Client: The target is a YbaB/EbfC DNA-binding family protein from Prauserella: MTEQAGDRLAQAGKRRAEADAKIIGEKIEEGLGVVQVDILGSLRAIELDHRVLPELAEVRVAELVTAAVHRAERKAGELRQIVLGADPMREDAC

The starting antibody Fv is: VH: EVQLVESGGGLVQPGRSLRLSCAASGFTFSDYDMNWVRQAPGKGLEWVSGIYKNDGSTSYADSVQGRFTISRDNGKNSLYLQMNSLRAEDTALYFCAKGGPFSAFGGDMDVWGQGTMVTVSS VL: QSELTQPRSVSGSPGQSVTISCTGSSSNVFSLVPFHWYQQHPGKAPKLLISGDDDRESGVPDRFSGSKSGNTASLTISGLQAEDEADYYCQSVDILANANVFGTGTDVTVL

This is the structural model for those sequences.
């Protein structure tokens, strides 16, 4: 691996680590689970409680997860502004 | 019956090192974030350090950054805290705490050990 | 600089309600993250009571309830009982510091 390719891989790893370090969870209603998003708004995980999941109709599960994802995405956007505002010299926000 | 048992505390002089251990049982250790939380005598709780279940990423309170190192050995169901350059203000009861089933940044700590006492004194 | 401020103490007679506040020092940071509540009796390890702002943990009596408004979380103990006499801590995260943060703690006294 060339030194330039090694530098690019190291920088990509650093950016991913920063995104991983700022992951928020949003509860899914009715105790169904949690969705996790990163600061960039990317969905990282949907963790469902396997004891609760079979007690709900599939349509209800889809509604609850979708609502939780929307709430999580909105919070991620607000969080991103807080994080980027703490470093006002960064011009790569959006 | 989830259990966390801390060990390795003791009396040490400032500038010395200690290594704390936490033995976990009753759950799949690798599935949960783990934390160290301390409590100085007569004082409140202070989060010290955490380690994620997924990639083993670590985080530290400012007061211990650069001096303490958290680690885990999933094969031994064990959590560790290496404490270097100890100071009098590190004197505390140190708890091992398990993250809840749905980990996320800012997650809860649903099971705690009884703690191991660290005293740093001349 | 992040801090979760709680009243130093609250008190009530048996059967009364008490509420413990937990306010973040930076409202923008804490309004986006969950708060958790712990009970600690003297000489004991903390016990999780409430997670995710308002979810009671298994085995916790329904007289304990949590809520959140903005950067302030609240724990309410309705129908106060003698065994509720303990220290109570909130906990959340400072996203900017990548650090969990405990509140300053509240001593609840049952009169």
């Amino acid at each position: 691996m060339t030194e330039q390719a090694g530098d690019r891989l190291a920088q990509a790893g650093k950016r991913r680590a920063e995104a991983d370090a700022k992951i928020i969870g949003e509860k899914i209603e009715e105790g169904l689970g949690v969705v996790q998003v990163d600061i960039l708004g990317s969905l990282r995980a949907i963790e469902l409680d396997h004891r609760v999941l079979p007690e709900l109709a599939e349509v209800r599960v889809a509604e609850l997860v979708t609502a939780a994802v929307h709430r999580a995405e909105r919070k991620a956007g607000e969080l991103r502004q807080i994080v980027l505002g703490a470093d006002p010299m960064r011009e790569d926000a959006c | 019956e989830v259990q966390l048992v801390e060990s390795g505390g003791g009396l040490v002089q400032p500038g010395r090192s200690l290594r704390l251990s936490c033995a976990a049982s009753g759950f799949t250790f690798s599935d949960y974030d783990m934390n160290w939380v301390r409590q100085a005598p007569g004082k409140g709780l202070e989060w010290v350090s955490g380690i994620y279940k997924n990639d083993g990423s670590t985080s530290y309170a400012d007061s211990v950054q650069g001096r303490f190192t958290i680690s885990r050995d999933n094969g031994k169901n064990s959590l560790y805290l290496q404490m270097n350059s100890l100071r009098a203000e590190d004197t505390a009861l140190y708890f091992c705490a398990k993250g809840g089933p749905f980990s996320a940044f800012g997650g809860d700590m649903d099971v705690w050990g009884q703690g191991t006492m660290v005293t740093v004194s001349s | 600089q992040s801090e979760l401020t709680q009243p130093r103490s609250v008190s009530g007679s048996p059967g009364q309600s008490v509420t413990i506040s937990c306010t973040g020092s930076s409202s923008n940071v804490f309004s986006l993250v969950p708060f958790h509540w712990y009970q600690q009796h003297p000489g004991k390890a903390p016990k999780l009571l409430i997670s995710g702002d308002d979810d009671r943990e298994s085995g916790v009596p329904d007289r304990f309830s949590g809520s959140k408004s903005g950067n302030t979380a609240s724990l309410t103990i309705s129908g106060l009982q003698a065994e509720d006499e303990a220290d109570y801590y909130c906990q959340s995260v400072d996203i900017l510091a990548n650090a969990n943060v405990f509140g300053t703690g509240t001593d609840v006294t049952v009169l």

Where do they meet?

Consultant: VH faces the target's strands. VH F102 lies against G33, V34, E47 and D49, VH F105 meets I23, and VH K53 forms a salt bridge with E47. VL N28, L32, I95 and L96 cover a helical patch around target L79 and I82, while VL D55 pairs with target K27. Numbering is sequential along each chain, and antibody residues carry a VH or VL label. Every structure and verdict on binding here is computed, not measured.

Client: What does the first trial do, with F to N at position 102 of VH and L to T at position 32 of VL?

Consultant: Predicted binding is far weaker. Both mutations replace hydrophobic contact residues with smaller, polar ones, one facing the strands and one facing target E78 and L79. No reliable pose emerges, so the new contacts are unknown, and the start remains the baseline.

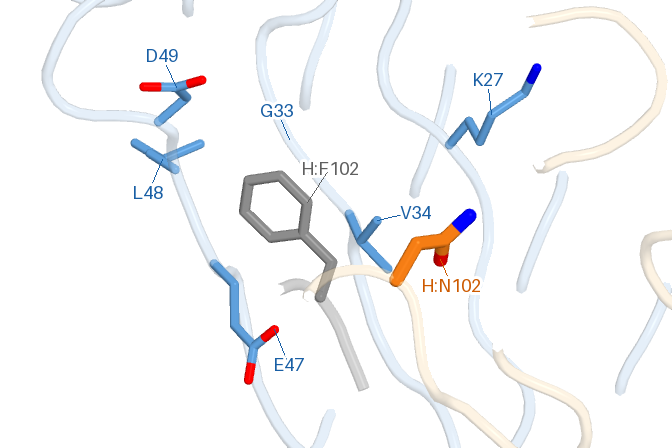
VH F to N at position 102 is overlaid on the earlier pose near target V34, E47 and D49, with the old side chain gray, the new one orange and target residues blue. Only one of the repeated predictions is pictured each time, with dashes for its possible hydrogen bonds; only those that persist from model to model count as bonds in the text.

Client: What about V to L at position 29 and L to V at position 96, both in VL?

Consultant: The ranking hardly moves, so neither is kept. VL position 29 only grazes the target either way. The shorter VL V96 loosens its hold on target I82 and V83 and loses A86, and VH F105 loses its backbone hydrogen bond to I23. The contacts don't explain why this costs so little.

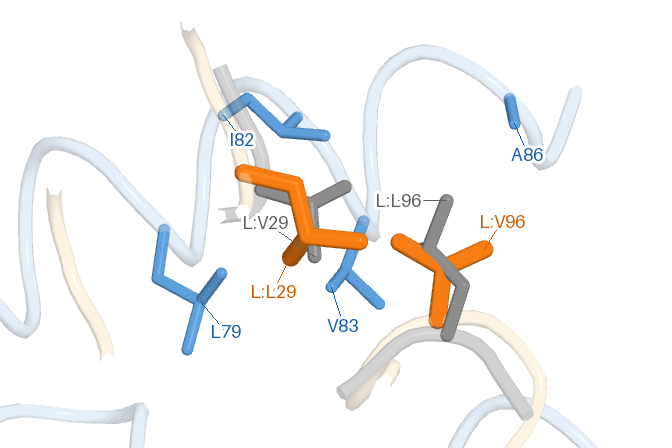
VL V to L at position 29 and L to V at position 96 appear with target L79, I82, V83 and A86.

Client: And F to P at position 105 of VH, with L to I at position 32 of VL?

Consultant: That pair comes out ahead in the prediction and becomes the baseline. Proline still rests on target I23, though the backbone hydrogen bond goes. Isoleucine keeps target E78 and L79 and adds K75, while VL I95 and L96 shed some packing. Its different branching may suit the helix, or proline may steady its loop, but the trial doesn't separate them.

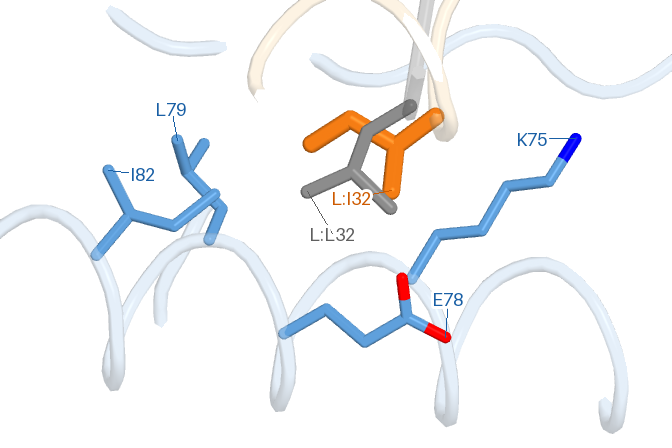
VL L to I at position 32 is shown beside target K75, E78 and L79.

Client: How does P to W at position 105 of VH fare?

Consultant: It ranks lower. Proline sits against target I23, whereas tryptophan only brushes A21 and I23. The larger ring apparently finds no snug fit there.

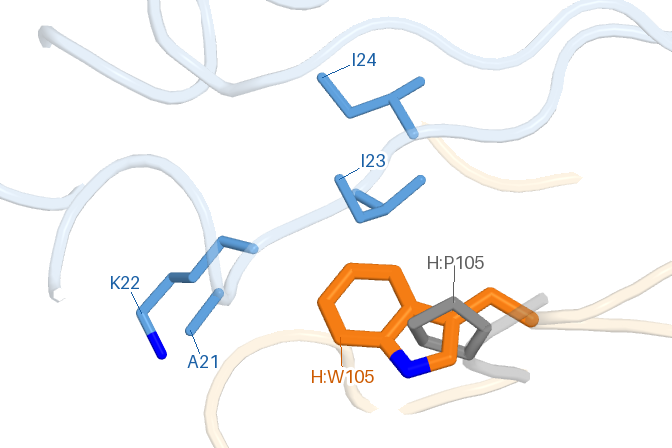
VH P to W at position 105 appears near target A21 and I23.

Client: What happens with P to N at position 101 of VH?

Consultant: Computed binding goes up, and the mutation joins the baseline. The residue itself merely trades a glancing contact with target E47 for one with V34. However, VH F102 gains packing against target K27, and VH S103 gains a hydrogen bond to E47. Removing this proline may free its neighbors in CDR-H3 to settle better.

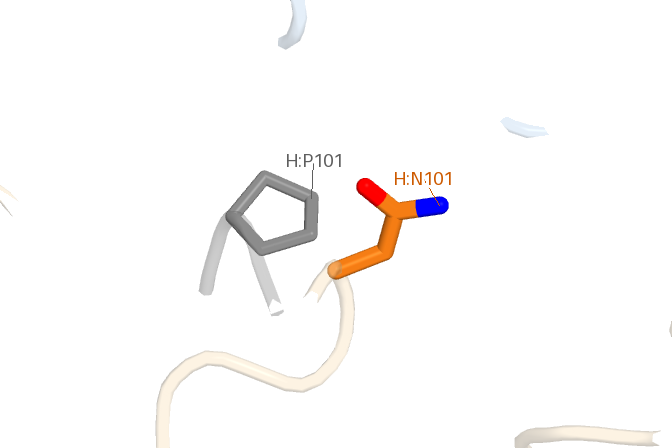
VH P to N at position 101 is shown with the old binder laid onto the new pose.

Client: And A to V at position 104 of VH, with I to L at position 32 of VL?

Consultant: Together they are predicted to weaken binding. Valine adds target G25 and V34 to alanine's contact with Q36, and leucine meets the same helix residues as isoleucine. Meanwhile, VH F102 changes partners and VH S103 loses its bond to target E47. Valine may crowd the loop, though either mutation could be responsible.

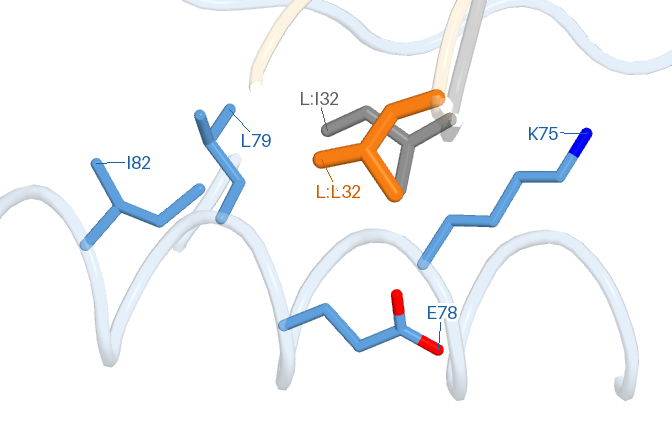
VL I to L at position 32 is drawn with target K75, E78 and L79.

Client: What about G to F at position 107 and D to E at position 108, both in VH?

Consultant: Predicted binding is stronger, and both enter the baseline. Neither old residue has a lasting target contact. Now the phenyl ring lies across target G25, K27 and V34, and the longer glutamate forms a salt bridge with K27. The pose shifts, with VH F102 moving from target G25 and K27 to G33, E47 and D49, and VH S103 losing its bond to E47. Target G25 has no side chain, which plausibly leaves room for a flat ring.

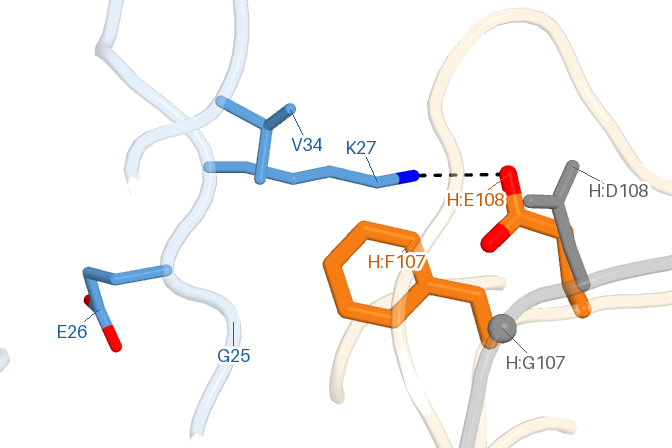
VH G to F at position 107 and D to E at position 108 appear with target G25, K27 and V34.

Client: How about P to L at position 105 of VH, with I to V at position 32 of VL?

Consultant: Computed binding goes down sharply. Leucine fails to keep proline's contact with target I23, and valine retains E78 but loses K75 and L79. VL L96 also comes off target K22. Thinner packing on both strand and helix probably accounts for the drop.

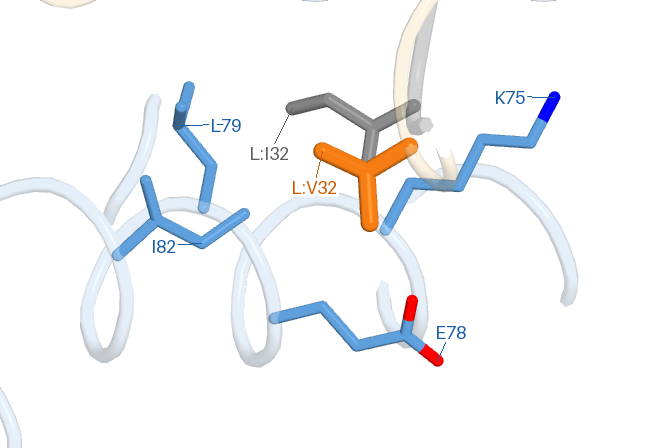
VL I to V at position 32 is shown near target K75, E78 and L79.

Client: And K to R at position 53 with F to G at position 107, both in VH?

Consultant: That variant ranks far lower. Arginine preserves the salt bridge to target E47, but glycine gives up all the ring's packing. VH E108 also loses target K27, which pairs with VL D55 instead. The missing ring is the likelier cause, although it isn't isolated here.

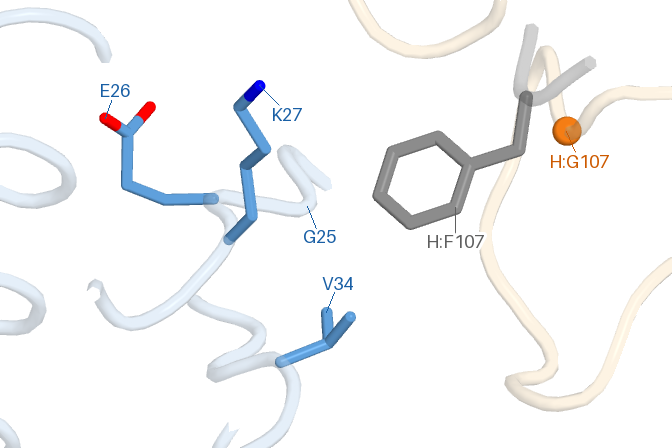
VH F to G at position 107 is drawn beside target G25, K27 and V34.

Client: What comes of S to I at position 103 of VH and N to D at position 28 of VL?

Consultant: They come out far behind in the prediction. In the baseline, VH S103 has a backbone hydrogen bond with target Q36, and VL N28 leans on I82. Added bulk at the first site or charge beside a hydrophobic residue at the second could hurt, but the new pose is too uncertain to tell.

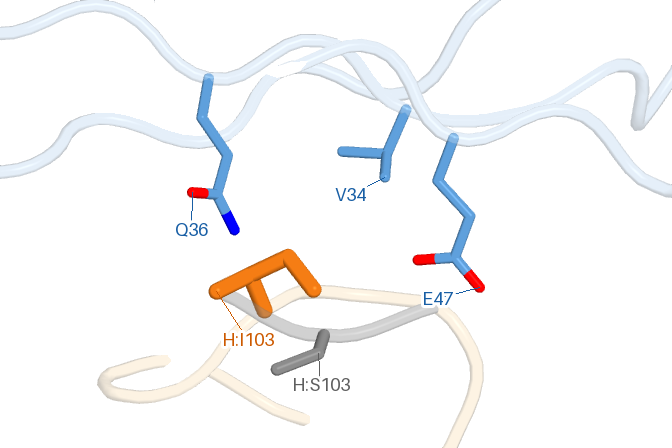
VH S to I at position 103 is overlaid on the earlier pose near target V34, Q36 and E47.

Client: What about F to H at position 107 of VH, with S to Q at position 51 of VL?

Consultant: Predicted binding is much weaker. Glutamine, in the framework, turns a faint contact with target K27 into a hydrogen bond, and VH S103 gains a backbone bond with E47. But histidine only skims target K27 and leaves G25 and V34. The new polar contacts seem a poor exchange for phenylalanine's packing.

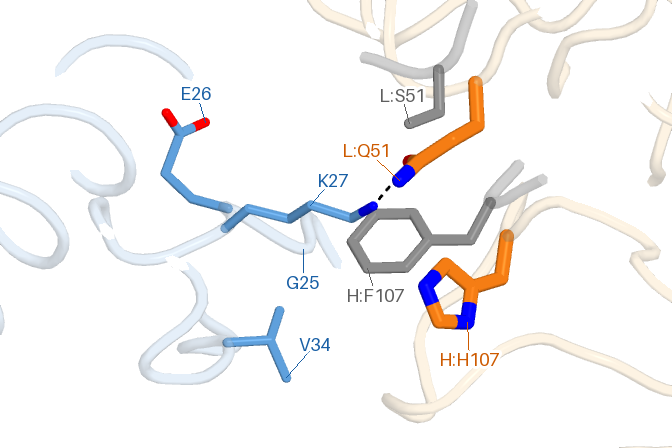
VH F to H at position 107 and VL S to Q at position 51 appear with target G25, K27 and V34.

Client: And I to G at position 32 of VL alone?

Consultant: It is predicted to weaken binding. Packing against target K75, E78 and L79 gives way to a backbone hydrogen bond with K75, and VL N28 loses I82. This suggests the helix favors a substantial hydrophobic side chain here, which can lie along the carbon stems of even charged residues.

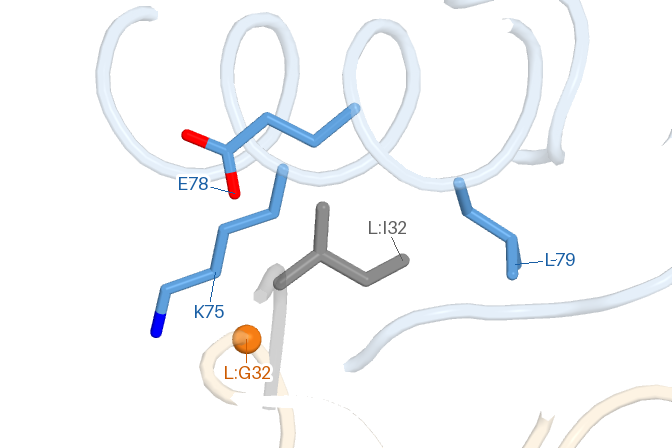
VL I to G at position 32 is shown with target K75, E78 and L79.

Client: How do S to H at position 31 and I to L at position 32, both in VL, compare?

Consultant: They rank about level with the baseline, which stays. Histidine hydrogen-bonds to target E78, which serine hardly reaches, and leucine keeps isoleucine's partners. VL V29 replaces VL N28 against target I82. The new bond might offset a cost from leucine, or both mutations may matter little.

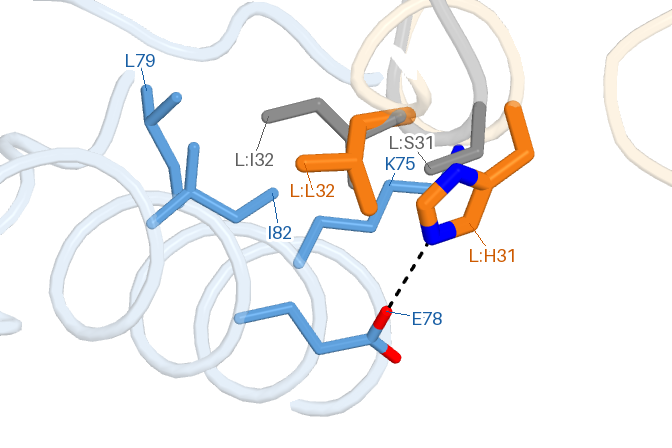
VL S to H at position 31 and I to L at position 32 are drawn near target K75, E78, L79 and I82.

Client: What does A to Y at position 104 of VH do?

Consultant: It ranks far lower. Where alanine just grazes target G25 and Q36, tyrosine covers both, plus K27 and V34. Yet VH F107 loses its packing on target G25, K27 and V34. The two rings appear to compete for one surface.

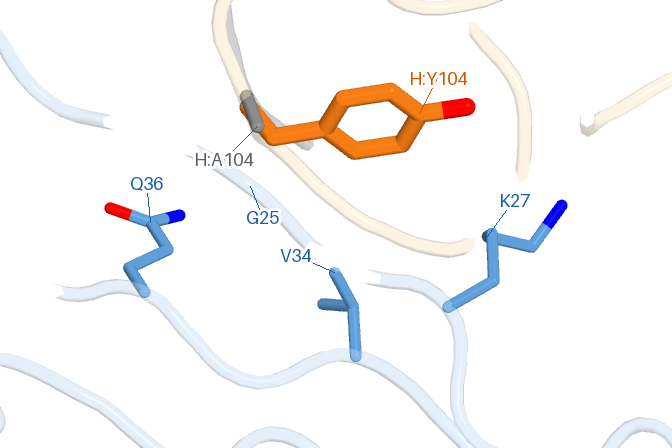
VH A to Y at position 104 appears beside target G25, K27, V34 and Q36.

Client: And F to W at position 107 of VH?

Consultant: Computed binding goes down steeply. Tryptophan meets target G25, K27 and V34 just as phenylalanine does, so the contacts don't explain it. The larger ring may fit less comfortably.

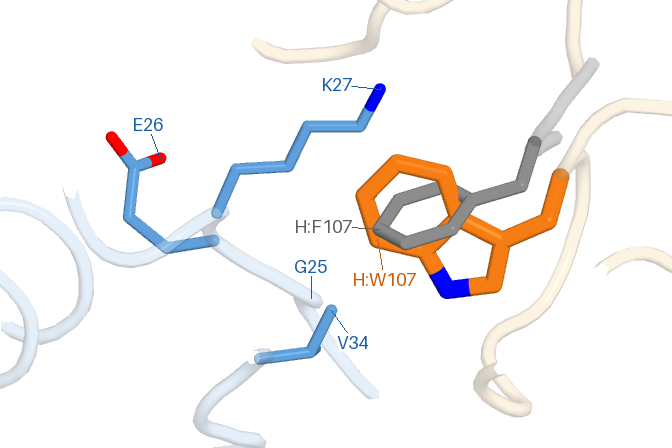
VH F to W at position 107 is shown against target G25, K27 and V34.

Client: What about K to R at position 53 with F to H at position 107, both in VH?

Consultant: This pair comes out far behind in the prediction. Arginine keeps the bridge to target E47, but histidine makes no lasting contact, and VH E108 loses K27. New VL contacts with target K27 apparently don't compensate. As in the other trials at VH position 107, losing phenylalanine looks costly.

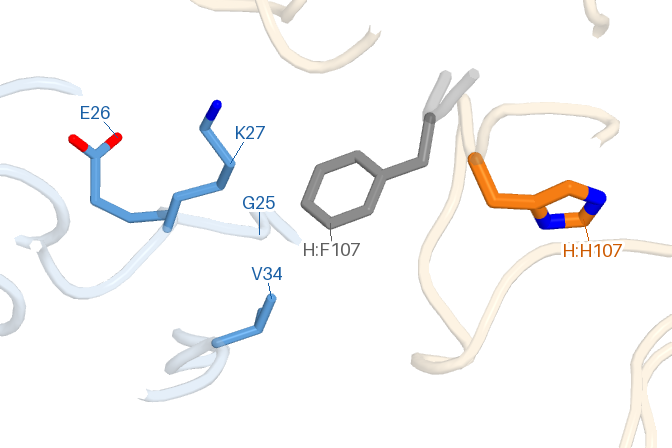
VH F to H at position 107 is drawn with target G25, K27 and V34.

Client: How does F to N at position 102 of VH fare by itself?

Consultant: Predicted binding is far weaker. Phenylalanine spans target G31, G33, V34, E47 and D49, while asparagine holds only V34. VH S103 also loses its backbone bond with target Q36. A small amide seems unable to cover this glycine-rich surface.

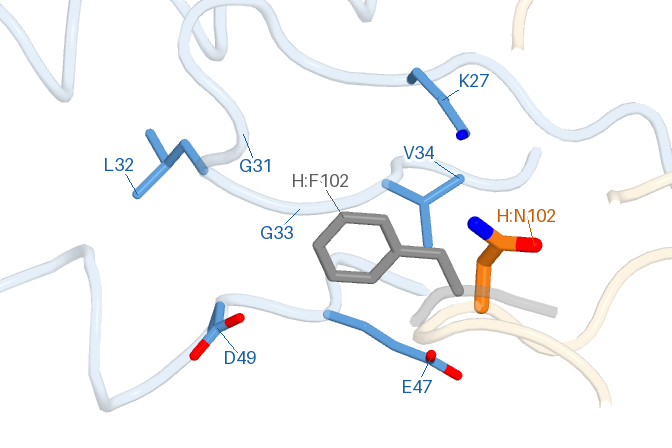
VH F to N at position 102 appears with target G31, G33, V34, E47 and D49.

Client: And M to L at position 109 of VH?

Consultant: Computed binding is essentially unchanged, and the baseline stands. Neither side chain consistently touches the target, which probably explains the tolerance.

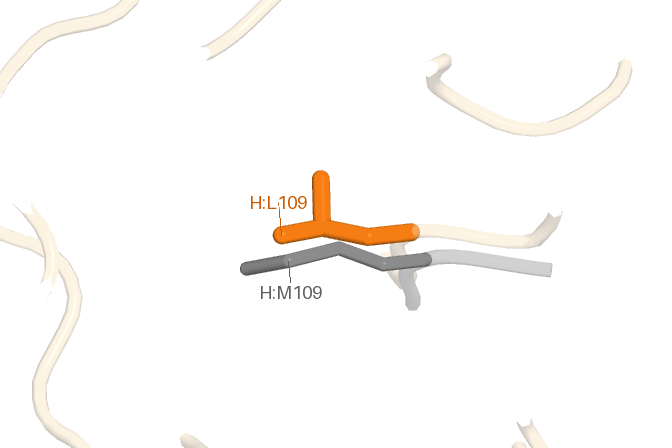
VH M to L at position 109 is shown with no target residue close enough to draw.

Client: Which design is best overall?

Consultant: The baseline from the seventh trial, which ranks far higher than the start and has a confidently predicted interface. In VH it carries P to N at position 101, F to P at position 105, G to F at position 107 and D to E at position 108. In VL it carries L to I at position 32.

Its sequence is: VH: EVQLVESGGGLVQPGRSLRLSCAASGFTFSDYDMNWVRQAPGKGLEWVSGIYKNDGSTSYADSVQGRFTISRDNGKNSLYLQMNSLRAEDTALYFCAKGGNFSAPGFEMDVWGQGTMVTVSS VL: QSELTQPRSVSGSPGQSVTISCTGSSSNVFSIVPFHWYQQHPGKAPKLLISGDDDRESGVPDRFSGSKSGNTASLTISGLQAEDEADYYCQSVDILANANVFGTGTDVTVL

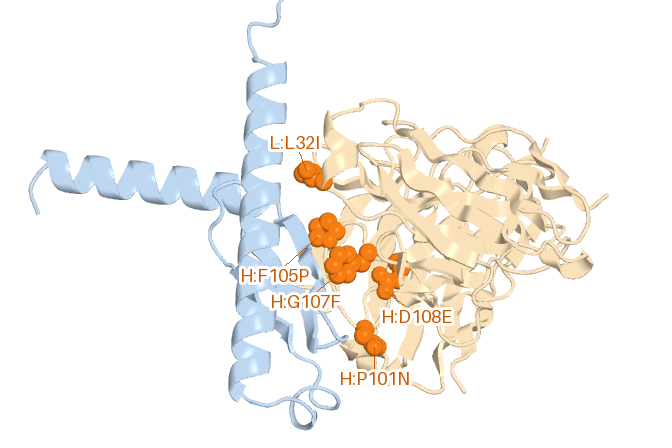
The final complex shows the target in pale blue and the binder in pale orange, with side chains that differ from the start as orange spheres.

Client: So what does this target want from a binder?

Consultant: On the strands, the predictions favor phenylalanines at VH positions 102 and 107, covering target V34 and nearby glycines. Complementary charges flank them, VH K53 with target E47 and VH E108 with target K27. The surrounding VH loop does best with asparagine at 101, a small alanine at 104 and proline at 105 against target I23.

On the helix, they favor a medium-sized aliphatic side chain at VL position 32, with isoleucine in the best design. VL N28, I95 and L96 add packing on target I82, L79 and V83, respectively.

They argue against replacing either phenylalanine with something small or polar, against tryptophan at VH position 105 or 107, against bulk at VH position 104 and against stripping the side chain from VL position 32. In these predictions, an added hydrogen bond generally fails to repay lost packing.